The target was PET54, a protein from Saccharomyces cerevisiae: MKASSKAIKLVLDHLKSTGRVLGSVESGNSATISEKTASVNKQQQLQEKKPSVLQYRSYNPYLVKEDFLSILPENLYKKRGQFTNELDFQLMKVRDPKYFQFKDQYYLFFNDYNSLTEYIKLTKHSRINKIRVKMTPLAQPLPTLLTKLQRYSKNLYNAFRSSEQYFEGLNEKVDVSGEFTTNQLRSILDSVEEIENKSVLVWNIPTKLRSHDILNYFWFYNIRSSFKIYWDDEMKRNLRFISFENSHDAYRFKRNYHGLLAKELLTLSEKGDAADYSLEMDDSKILIEHLSE

The starting design was a 102-residue minibinder with three helices: SDEVRYLLERARFLLLYAEWLIRFAEYLADQGDYETAIELFNEALEILEKALDLLDQARKKAEELGDPSLAEKIRDLMKRAREKLEEAEELIQRAEQMLKEK

This is the structural model for those sequences.
């Protein structure tokens, strides 16, 4: 019963990422709103201060920073040939913390709120791929955002290290200090970006290929970690996380194998001692997502 | 129970895969590769139909276990998955039309 409720929550969270479910109301509001006095409100407001983060909802998972820079007025772009520090931001593709699946949204992290406000004004009537831009300041309080980012960052870091650390870490509580700073946020984002640049998600590598087989066949890609995040033996579908020692090998791996038929990989792997490997009629394609792209 | 949890975990995985297929197929269609896009959309439909079947099994089991609140939550999931399936069918029709105009 409890495990079933948790599984439902995970499915609901995925479906909500498509923008089809209204946001849930915070149910932790049992304390009366009227009891928050002005003096307590100042302390509360500091803890609940909105981060300087814009949310952009899009079904397109392939947007890059240039897509968000190119919609700025040409006079800013043309005059300097590059984006100024005043409008600088860090782009993050929002993914769930367990399967690292895109959640149909991006975060743009600004240095301060004035930069965020100026970006909104400058892009108010712009379009990305013919879709009108609607940039919305993130409504979540800073502590809530940082807790989500820390959970994601920890799960990603553990996956980058090993399957054992990933699976053990799923049950660990995220230790969120009572106070976050801009430096902590930036450190989290930089760590996430570094790991995502070196990591891919791979659908449909034949389930009988173990991590050892993957490492042996792909020895010249400098694979750091490779394991199945989830698999379904009946449907013969799986999701694998693969991390590399460098981003070039992650990109090269995707370029060379994305769209390859799964049965063709078995032929190339030449898994001799496992000749009873029973991938008889699997016409699935190996589909690869680079976490940065 | 363990059976409901298992069915829901499988359904969640299939929904994630179908969503990934749809996103990639939409990208391919935007790039003009309508033939590959249609192929991936059709695989997504197959996966969504299986996910709905698993959700329906989980709903029936939740009712057998006397948990109508859980069964109702599963019905809400099924409704959303059907909406996604209908969206994919519309995308297929659009891609087929674009292919004919090509």
């Amino acid at each position: 019963m409890k495990a079933s409720s948790k599984a439902i929550k995970l499915v609901l969270d995925h479906l909500k990422s498509t923008g089809r479910v209204l946001g849930s109301v915070e149910s932790g509001n049992s304390a009366t709103i009227s009891e928050k006095t002005a003096s307590v409100n100042k302390q509360q407001q500091l803890q609940e201060k909105k981060p300087s983060v814009l949310q952009y909802r899009s079904y397109n998972p392939y947007l890059v920073k240039e897509d968000f820079l190119s919609i700025l007025p040409e006079n800013l772009y043309k005059k300097r040939g590059q984006f100024t520090n005043e409008l600088d931001f860090q782009l993050m593709k929002v993914r769930d913390p367990k399967y690292f699946q895109f959640k149909d949204q991006y975060y743009l992290f600004f240095n301060d709120y004035n930069s965020l406000t100026e970006y909104i004004k400058l892009t108010k009537h712009s379009r990305i791929n013919k879709i009108r831009v609607k940039m919305t300041p993130l409504a979540q309080p800073l502590p809530t955002l940082l807790t989500k980012l820390q959970r994601y960052s920890k799960n990603l870091y553990n996956a980058f290290r090993s399957s054992e650390q990933y699976f053990e870490g799923l049950n660990e509580k995220v230790d969120v200090s009572g106070e976050f700073t801009t430096n902590q946020l930036r450190s989290i984002l930089d760590s996430v970006e570094e790991i995502e640049n070196k990591s891919v998600l791979v659908w449909n590598i034949p389930t009988k290929l173990r991590s050892h087989d993957i490492l042996n066949y792909f020895w010249f890609y400098n694979i750091r970690s490779s394991f199945k995040i989830y698999w379904d033996d009946e449907m013969k579908r799986n999701l694998r996380f693969i991390s590399f020692e460098n981003s070039h090998d992650a990109y090269r791996f995707k370029r060379n194998y994305h769209g390859l038929l799964a049965k063709e990989l078995l032929t190339l792997s030449e898994k001799g001692d496992a000749a009873d490997y029973s991938l008889e009629m699997d016409d699935s394609k190996i589909l690869i997502e680079h976490l940065s792209e | 129970s363990d059976e409901v949890r298992y069915l829901l975990e499988r359904a969640r995985f299939l929904l994630l895969y179908a969503e990934w297929l749809i996103r990639f197929a939409e990208y391919l269609a935007d790039q003009g590769d309508y033939e590959t896009a249609i192929e991936l959309f059709n695989e997504a439909l197959e996966i969504l139909e299986k996910a709905l079947d698993l959700l329906d099994q989980a709903r029936k089991k939740a009712e057998e276990l006397g948990d109508p609140s859980l069964a109702e939550k599963i019905r809400d999931l099924m409704k959303r998955a059907r909406e996604k399936l209908e969206e994919a069918e519309e995308l297929i029709q659009r891609a087929e039309q674009m292919l004919k105009e090509k």

Binder helix 1 covered most of the site. Its F13, Y17 and W20 gathered around W203 on a target strand, while its L16, R23, F24 and Y27 rested against target loops. Salt bridges linked binder R10 to target D232 and E234, and binder R23 to target D104. From helix 2, binder E39 and E43 paired with target K285 and R237, respectively.

All structures and binding effects described here were computed, and none was measured in an experiment.

## Design 1: Three polar substitutions

E19→Q/L77→R/R80→E was predicted to improve binding over the starting design. On binder helix 1, E19 had grazed target T18, and on helix 3, R80 had leaned against target V21. Neither replacement kept a steady contact, and position 77, also on helix 3, had none before or after.

The binder shifted, and its E9 gained a hydrogen bond to target Y99. Redistributing surface charge may have favored this placement, but no single substitution could be credited. All three were carried forward as the running best.

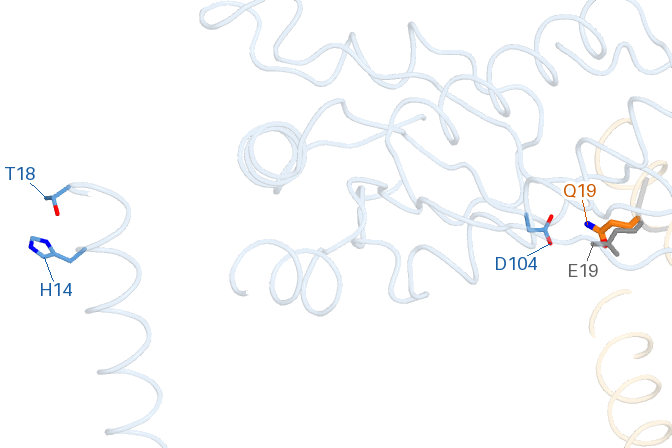
E19→Q is shown with the old side chain in gray, the new one in orange, and target H14, T18 and D104 in blue. The close-ups each come from a single predicted structure, whose polar contacts are dashed; the text goes by what most predictions agree on, which may be fewer bonds.

## Design 2: Positions 16, 20 and 77

Predicted binding was essentially unchanged by L16→M/W20→F/R77→L, so design 1 remained the running best. Binder M16 lay against target Y99 and Q101 as leucine had, and position 77 stayed free of the target as the pose moved.

Binder F20 still met target W203 and L287 but lost both the packing and the hydrogen bond with target E289. Phenylalanine is smaller than tryptophan and lacks its ring NH. Either that loss cost little or another substitution offset it.

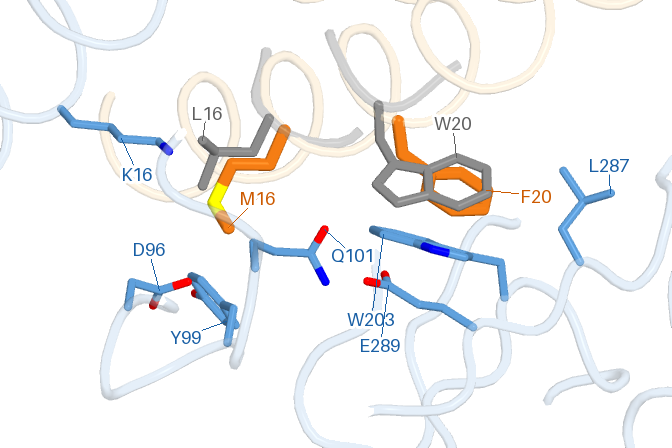
W20→F and L16→M are shown with target Y99, Q101, W203, L287 and E289, the old binder overlaid on the new pose.

## Design 3: An aspartate on helix 2

L16→M/T36→D/R77→L was predicted to impair binding severely and was dropped. Binder M16 kept the same partners as leucine, and position 77 again had none. On helix 2, binder T36 had made no lasting contact, whereas D36 formed a salt bridge with target K285 in a shifted pose.

Design 2 had tolerated the other two substitutions, which cast suspicion on D36, though it was never tested alone. The contacts did not explain the decline: a new salt bridge was no guarantee of a better prediction.

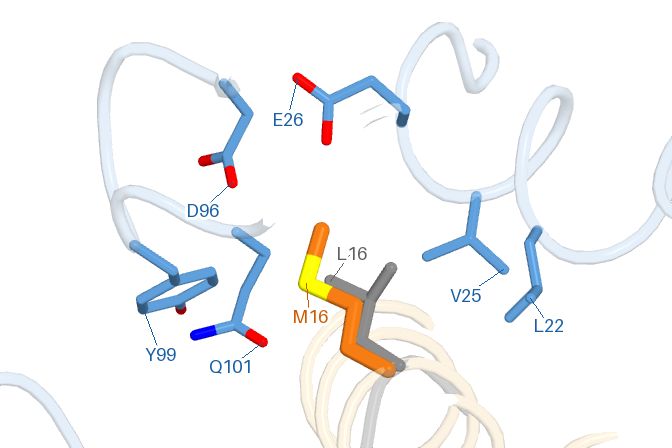
L16→M is shown with target residues including D96, Y99 and Q101, the old binder overlaid on the new pose.

## Design 4: Two phenylalanines on helix 1

The combination L16→F/Y17→F/R77→L was predicted to impair binding greatly, leaving the running best as it was. Binder F16 reached target D96 as well as Y99 and Q101. Binder F17 stayed against target W203 and R237, but without tyrosine's hydroxyl it could only touch target N204, where Y17 had made a hydrogen bond. Binder L77 found no partner.

The pose moved, and binder E39 lost its salt bridge to target K285. The missing hydroxyl, the bulky ring at position 16 or both could have been responsible.

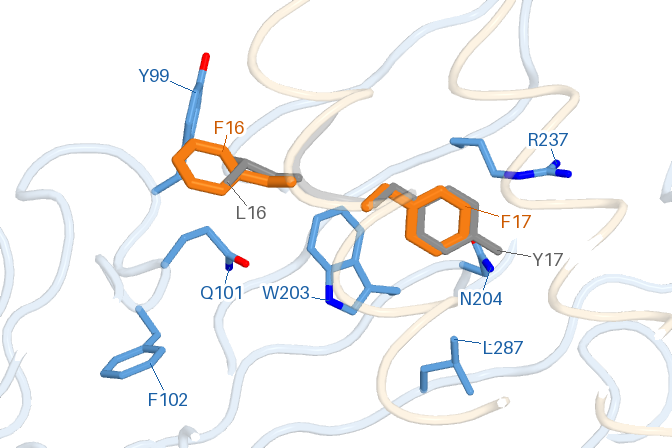
Y17→F and L16→F are shown with target Y99, Q101, W203, N204 and R237, the old binder overlaid on the new pose.

## Design 5: Methionine at position 16

On its own, L16→M was predicted to improve binding, and it joined the running best. The side chain's partners were still target Y99 and Q101. Elsewhere, binder E9 lost a salt bridge to target K98, and binder R23 stopped resting on target F102.

The gain therefore did not show up as new partners. Methionine is unbranched and more flexible than leucine, so it may have fitted this target loop more closely. In hindsight, that benefit might have masked a cost of W20→F in design 2.

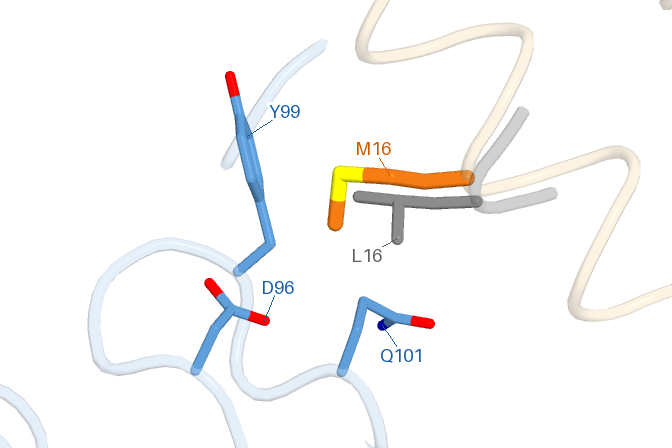
L16→M is shown beside target D96, Y99 and Q101.

## Design 6: The far end of helix 1

R23→N/Y27→L was predicted to impair binding sharply relative to design 5 and was not kept. Binder R23 had lain against target P61 and formed a salt bridge with target D104. The shorter, neutral N23 hydrogen-bonded to D104 instead, and also touched target Y59 and bonded to its backbone. Binder L27 still met target Y62, but without an aromatic ring.

The effects spread along the helix. Binder E9 and R12 gained salt bridges and F13 picked up target Y99, but F13 lost target D232 and R237, and binder W20 lost target W203. Loosening these central aromatic contacts plausibly outweighed the additions, although the roles of the two substitutions could not be separated.

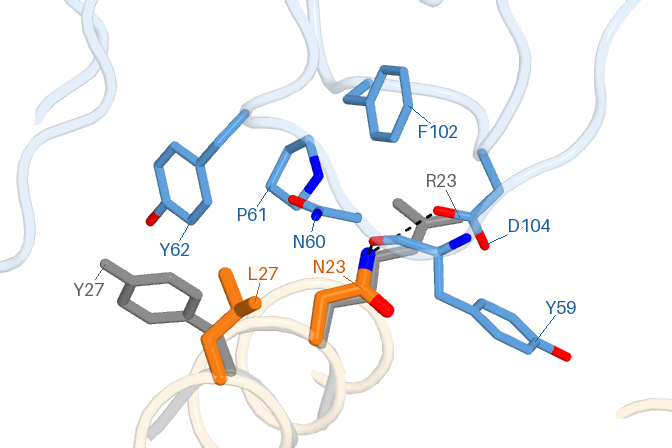
R23→N and Y27→L are shown with target Y59, P61, Y62, F102 and D104.

## Design 7: Two arginines on helix 3

With R77→L/R94→E, predicted binding stayed about level, and the running best stood. The pose shifted, but neither binder position held a steady target contact before or after. Making this helix less positive seemed to matter little.

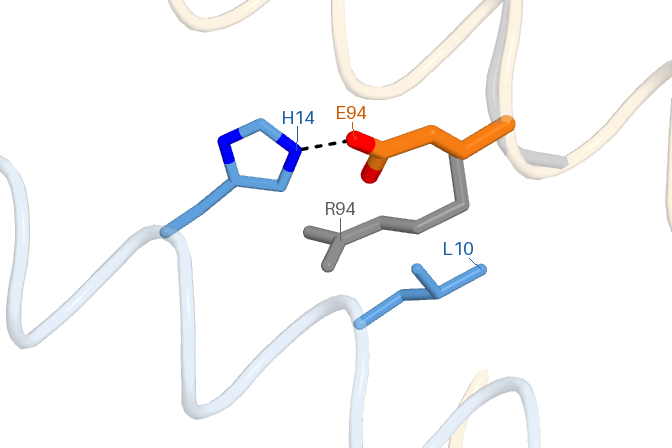
R94→E is shown with target L10 and H14, the old binder overlaid on the new pose.

## Design 8: Leucine at position 77

R77→L alone made no appreciable difference to predicted binding and was not adopted. Unlike arginine, binder L77 settled against A7, L10 and V11 on a target helix, a nonpolar patch suited to leucine. In this altered pose, binder L8 met target L15 and binder E9 paired with target R20, while binder R23 left target P61.

Other designs containing L77 did not reproduce its contacts with this patch, which made them doubtful as an anchor.

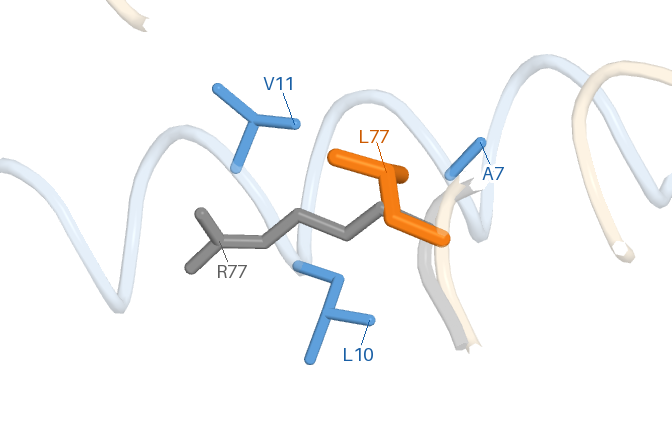
R77→L is shown with target A7, L10 and V11, the old binder overlaid on the new pose.

## Design 9: Position 77 and the C-terminus

R77→L/K102→R was predicted to improve binding slightly, and both substitutions entered the running best. The binder moved, but neither position 77 nor position 102, in its terminal loop, had a steady target contact before or after.

Only R102 distinguished this sequence from design 8, suggesting a small benefit from exchanging one positive side chain for another. The contacts offered no reason for it.

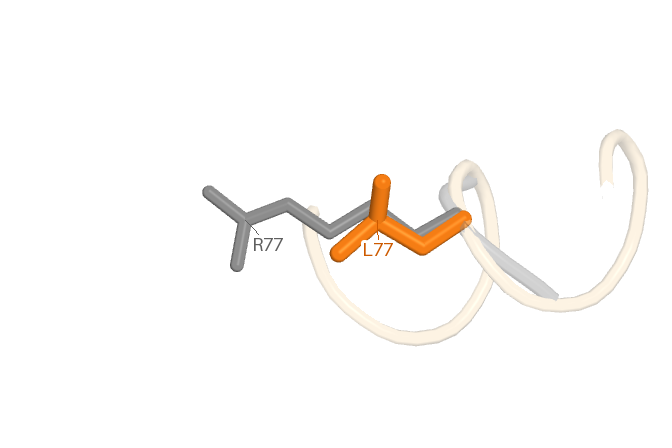
R77→L is shown with the old binder overlaid on the new pose and no target residue near enough to draw.

## Design 10: A tyrosine on helix 2

E46→Y/R102→K left predicted binding much like that of design 9, which remained the running best. Binder E46 had only brushed target M235, whereas the Y46 ring packed against it, a common pairing of aromatic and sulfur-containing side chains. Binder position 102 stayed out of contact.

As the pose shifted, binder R5, L8 and E9 gained contacts, but W20 lost its packing with target E289, and binder K50 lost a salt bridge to target E234. The gains and losses may have cancelled.

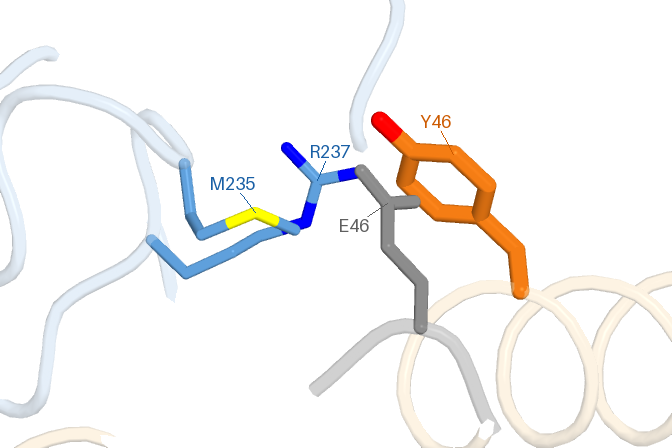
E46→Y is shown beside target M235 and R237.

## Design 11: A shorter acid at position 9

E9→D/R102→K was predicted to be roughly neutral for binding and was set aside. On helix 1, binder E9 had skimmed target K98 and Y230. D9 sat against Y230 and made a backbone hydrogen bond to it, while binder position 102 remained unengaged.

The pose adjusted, adding contacts for binder R10, R23 and F24 without a net benefit. Position 9 had changed partners repeatedly across designs, suggesting an adaptable edge of the interface.

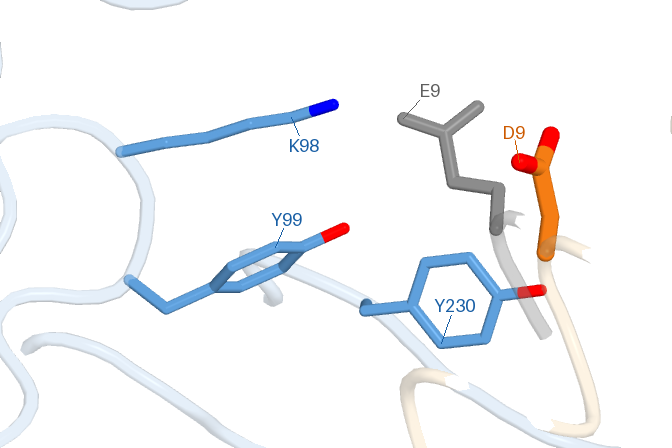
E9→D is shown with target K98, Y99 and Y230.

## Design 12: A shorter acid at position 43

E43→D/R102→K was predicted to impair binding heavily and was discarded. On helix 2, binder E43 had formed a salt bridge with target R237, but D43 made no steady contact. Binder position 102 still had no partner, and E9 gained packing against target Y230 in the shifted pose.

Aspartate carries the same charge as glutamate but is one methylene shorter. Since designs 10 and 11 had tolerated R102→K, lost reach was the likelier cause. Target R237 also supported binder F13 and Y17, so the bridge may have helped position it for those rings.

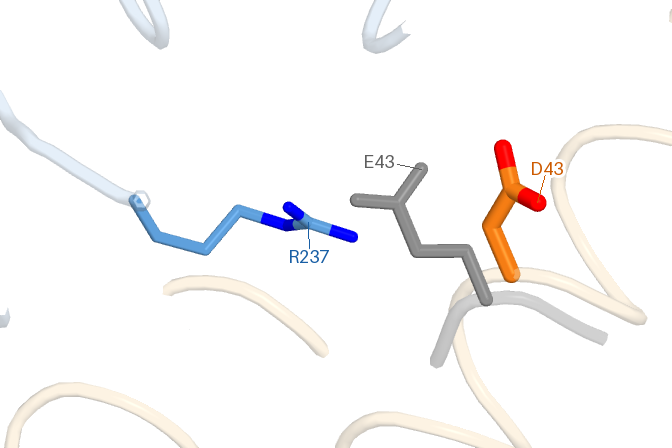
E43→D is shown with target R237.

## Design 13: A tyrosine on helix 3

Predicted binding held steady with E87→Y/R102→K, and the running best did not change. Although the pose moved, neither binder position engaged the target before or after. An added aromatic ring apparently offered little without a surface to rest on.

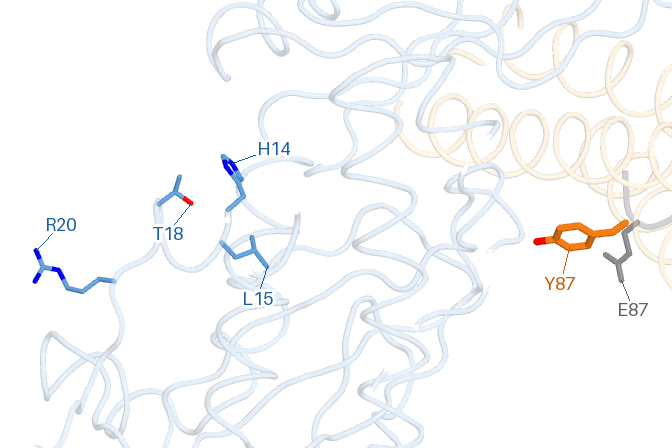
E87→Y is shown with target H14, L15, T18 and R20.

## Design 14: Positions 16, 24 and 102

M16→F/F24→L/R102→K was predicted to impair binding by a wide margin and was not carried forward. On helix 1, binder F16 again added target D96 to its partners. Binder F24 had packed against target H258, whereas the smaller L24 only grazed target Y62, H258 and L287. Binder position 102 made no steady contact.

In the new pose, binder E9 and R12 gained interactions with target Y99 and D96, respectively, but binder F13 lost target R237. Both designs with F16 fared poorly, hinting that a rigid ring there displaced the helix. Each also altered another interface aromatic, however, so the cause remained uncertain.

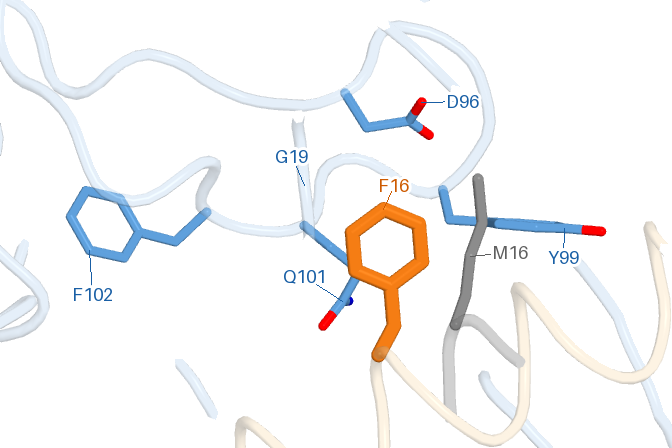
M16→F is shown with target G19, D96, Y99, Q101 and F102.

## What PET54 wants from a binder

The best overall was design 9: SDEVRYLLERARFLLMYAQWLIRFAEYLADQGDYETAIELFNEALEILEKALDLLDQARKKAEELGDPSLAEKIRDLMKEAREKLEEAEELIQRAEQMLKER

It carried L16→M/E19→Q/R80→E/K102→R, with position 77 back at its original leucine. Together these substitutions were predicted to improve binding greatly over the start, and the interface was modelled with confidence.

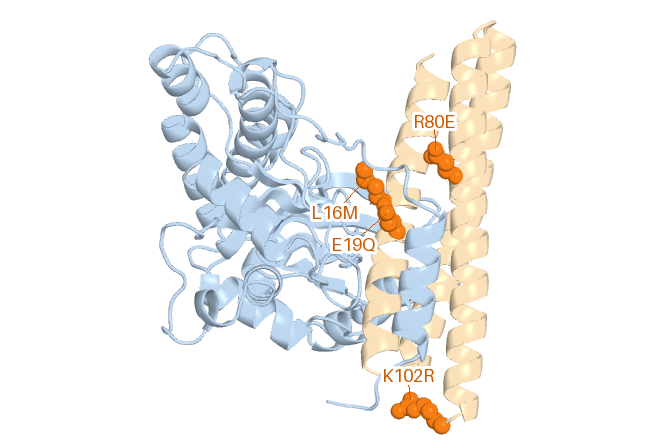
The whole final complex is shown with the target in pale blue, the binder in pale orange, and side chains that differ from the start as orange spheres.

The predictions favored an aromatic face on binder helix 1. F13, Y17 and W20 surrounded target W203, with the latter two hydrogen-bonding to target N204 and E289, although phenylalanine at position 20 was tolerated in one combination. Binder F24 and Y27 extended this face to target H258 and Y62, and binder L14 covered target M235. Against target Y99 and Q101, flexible methionine at binder position 16 gave the clearest gain from a single substitution.

Around that face, the favored designs kept long charged side chains: binder R10 for target D232 and E234, binder R23 for target D104, binder E43 for target R237, and binder K50 for target E234.

The predictions argued against shortening binder E43, and against the combinations containing D36, F16 with F17 or L24, or N23 with L27. Helix 3 made no steady contact in the final complex, and extra contacts at the margins brought no dependable benefit. Preserving the central rings and the reach of the surrounding charges appeared to matter more.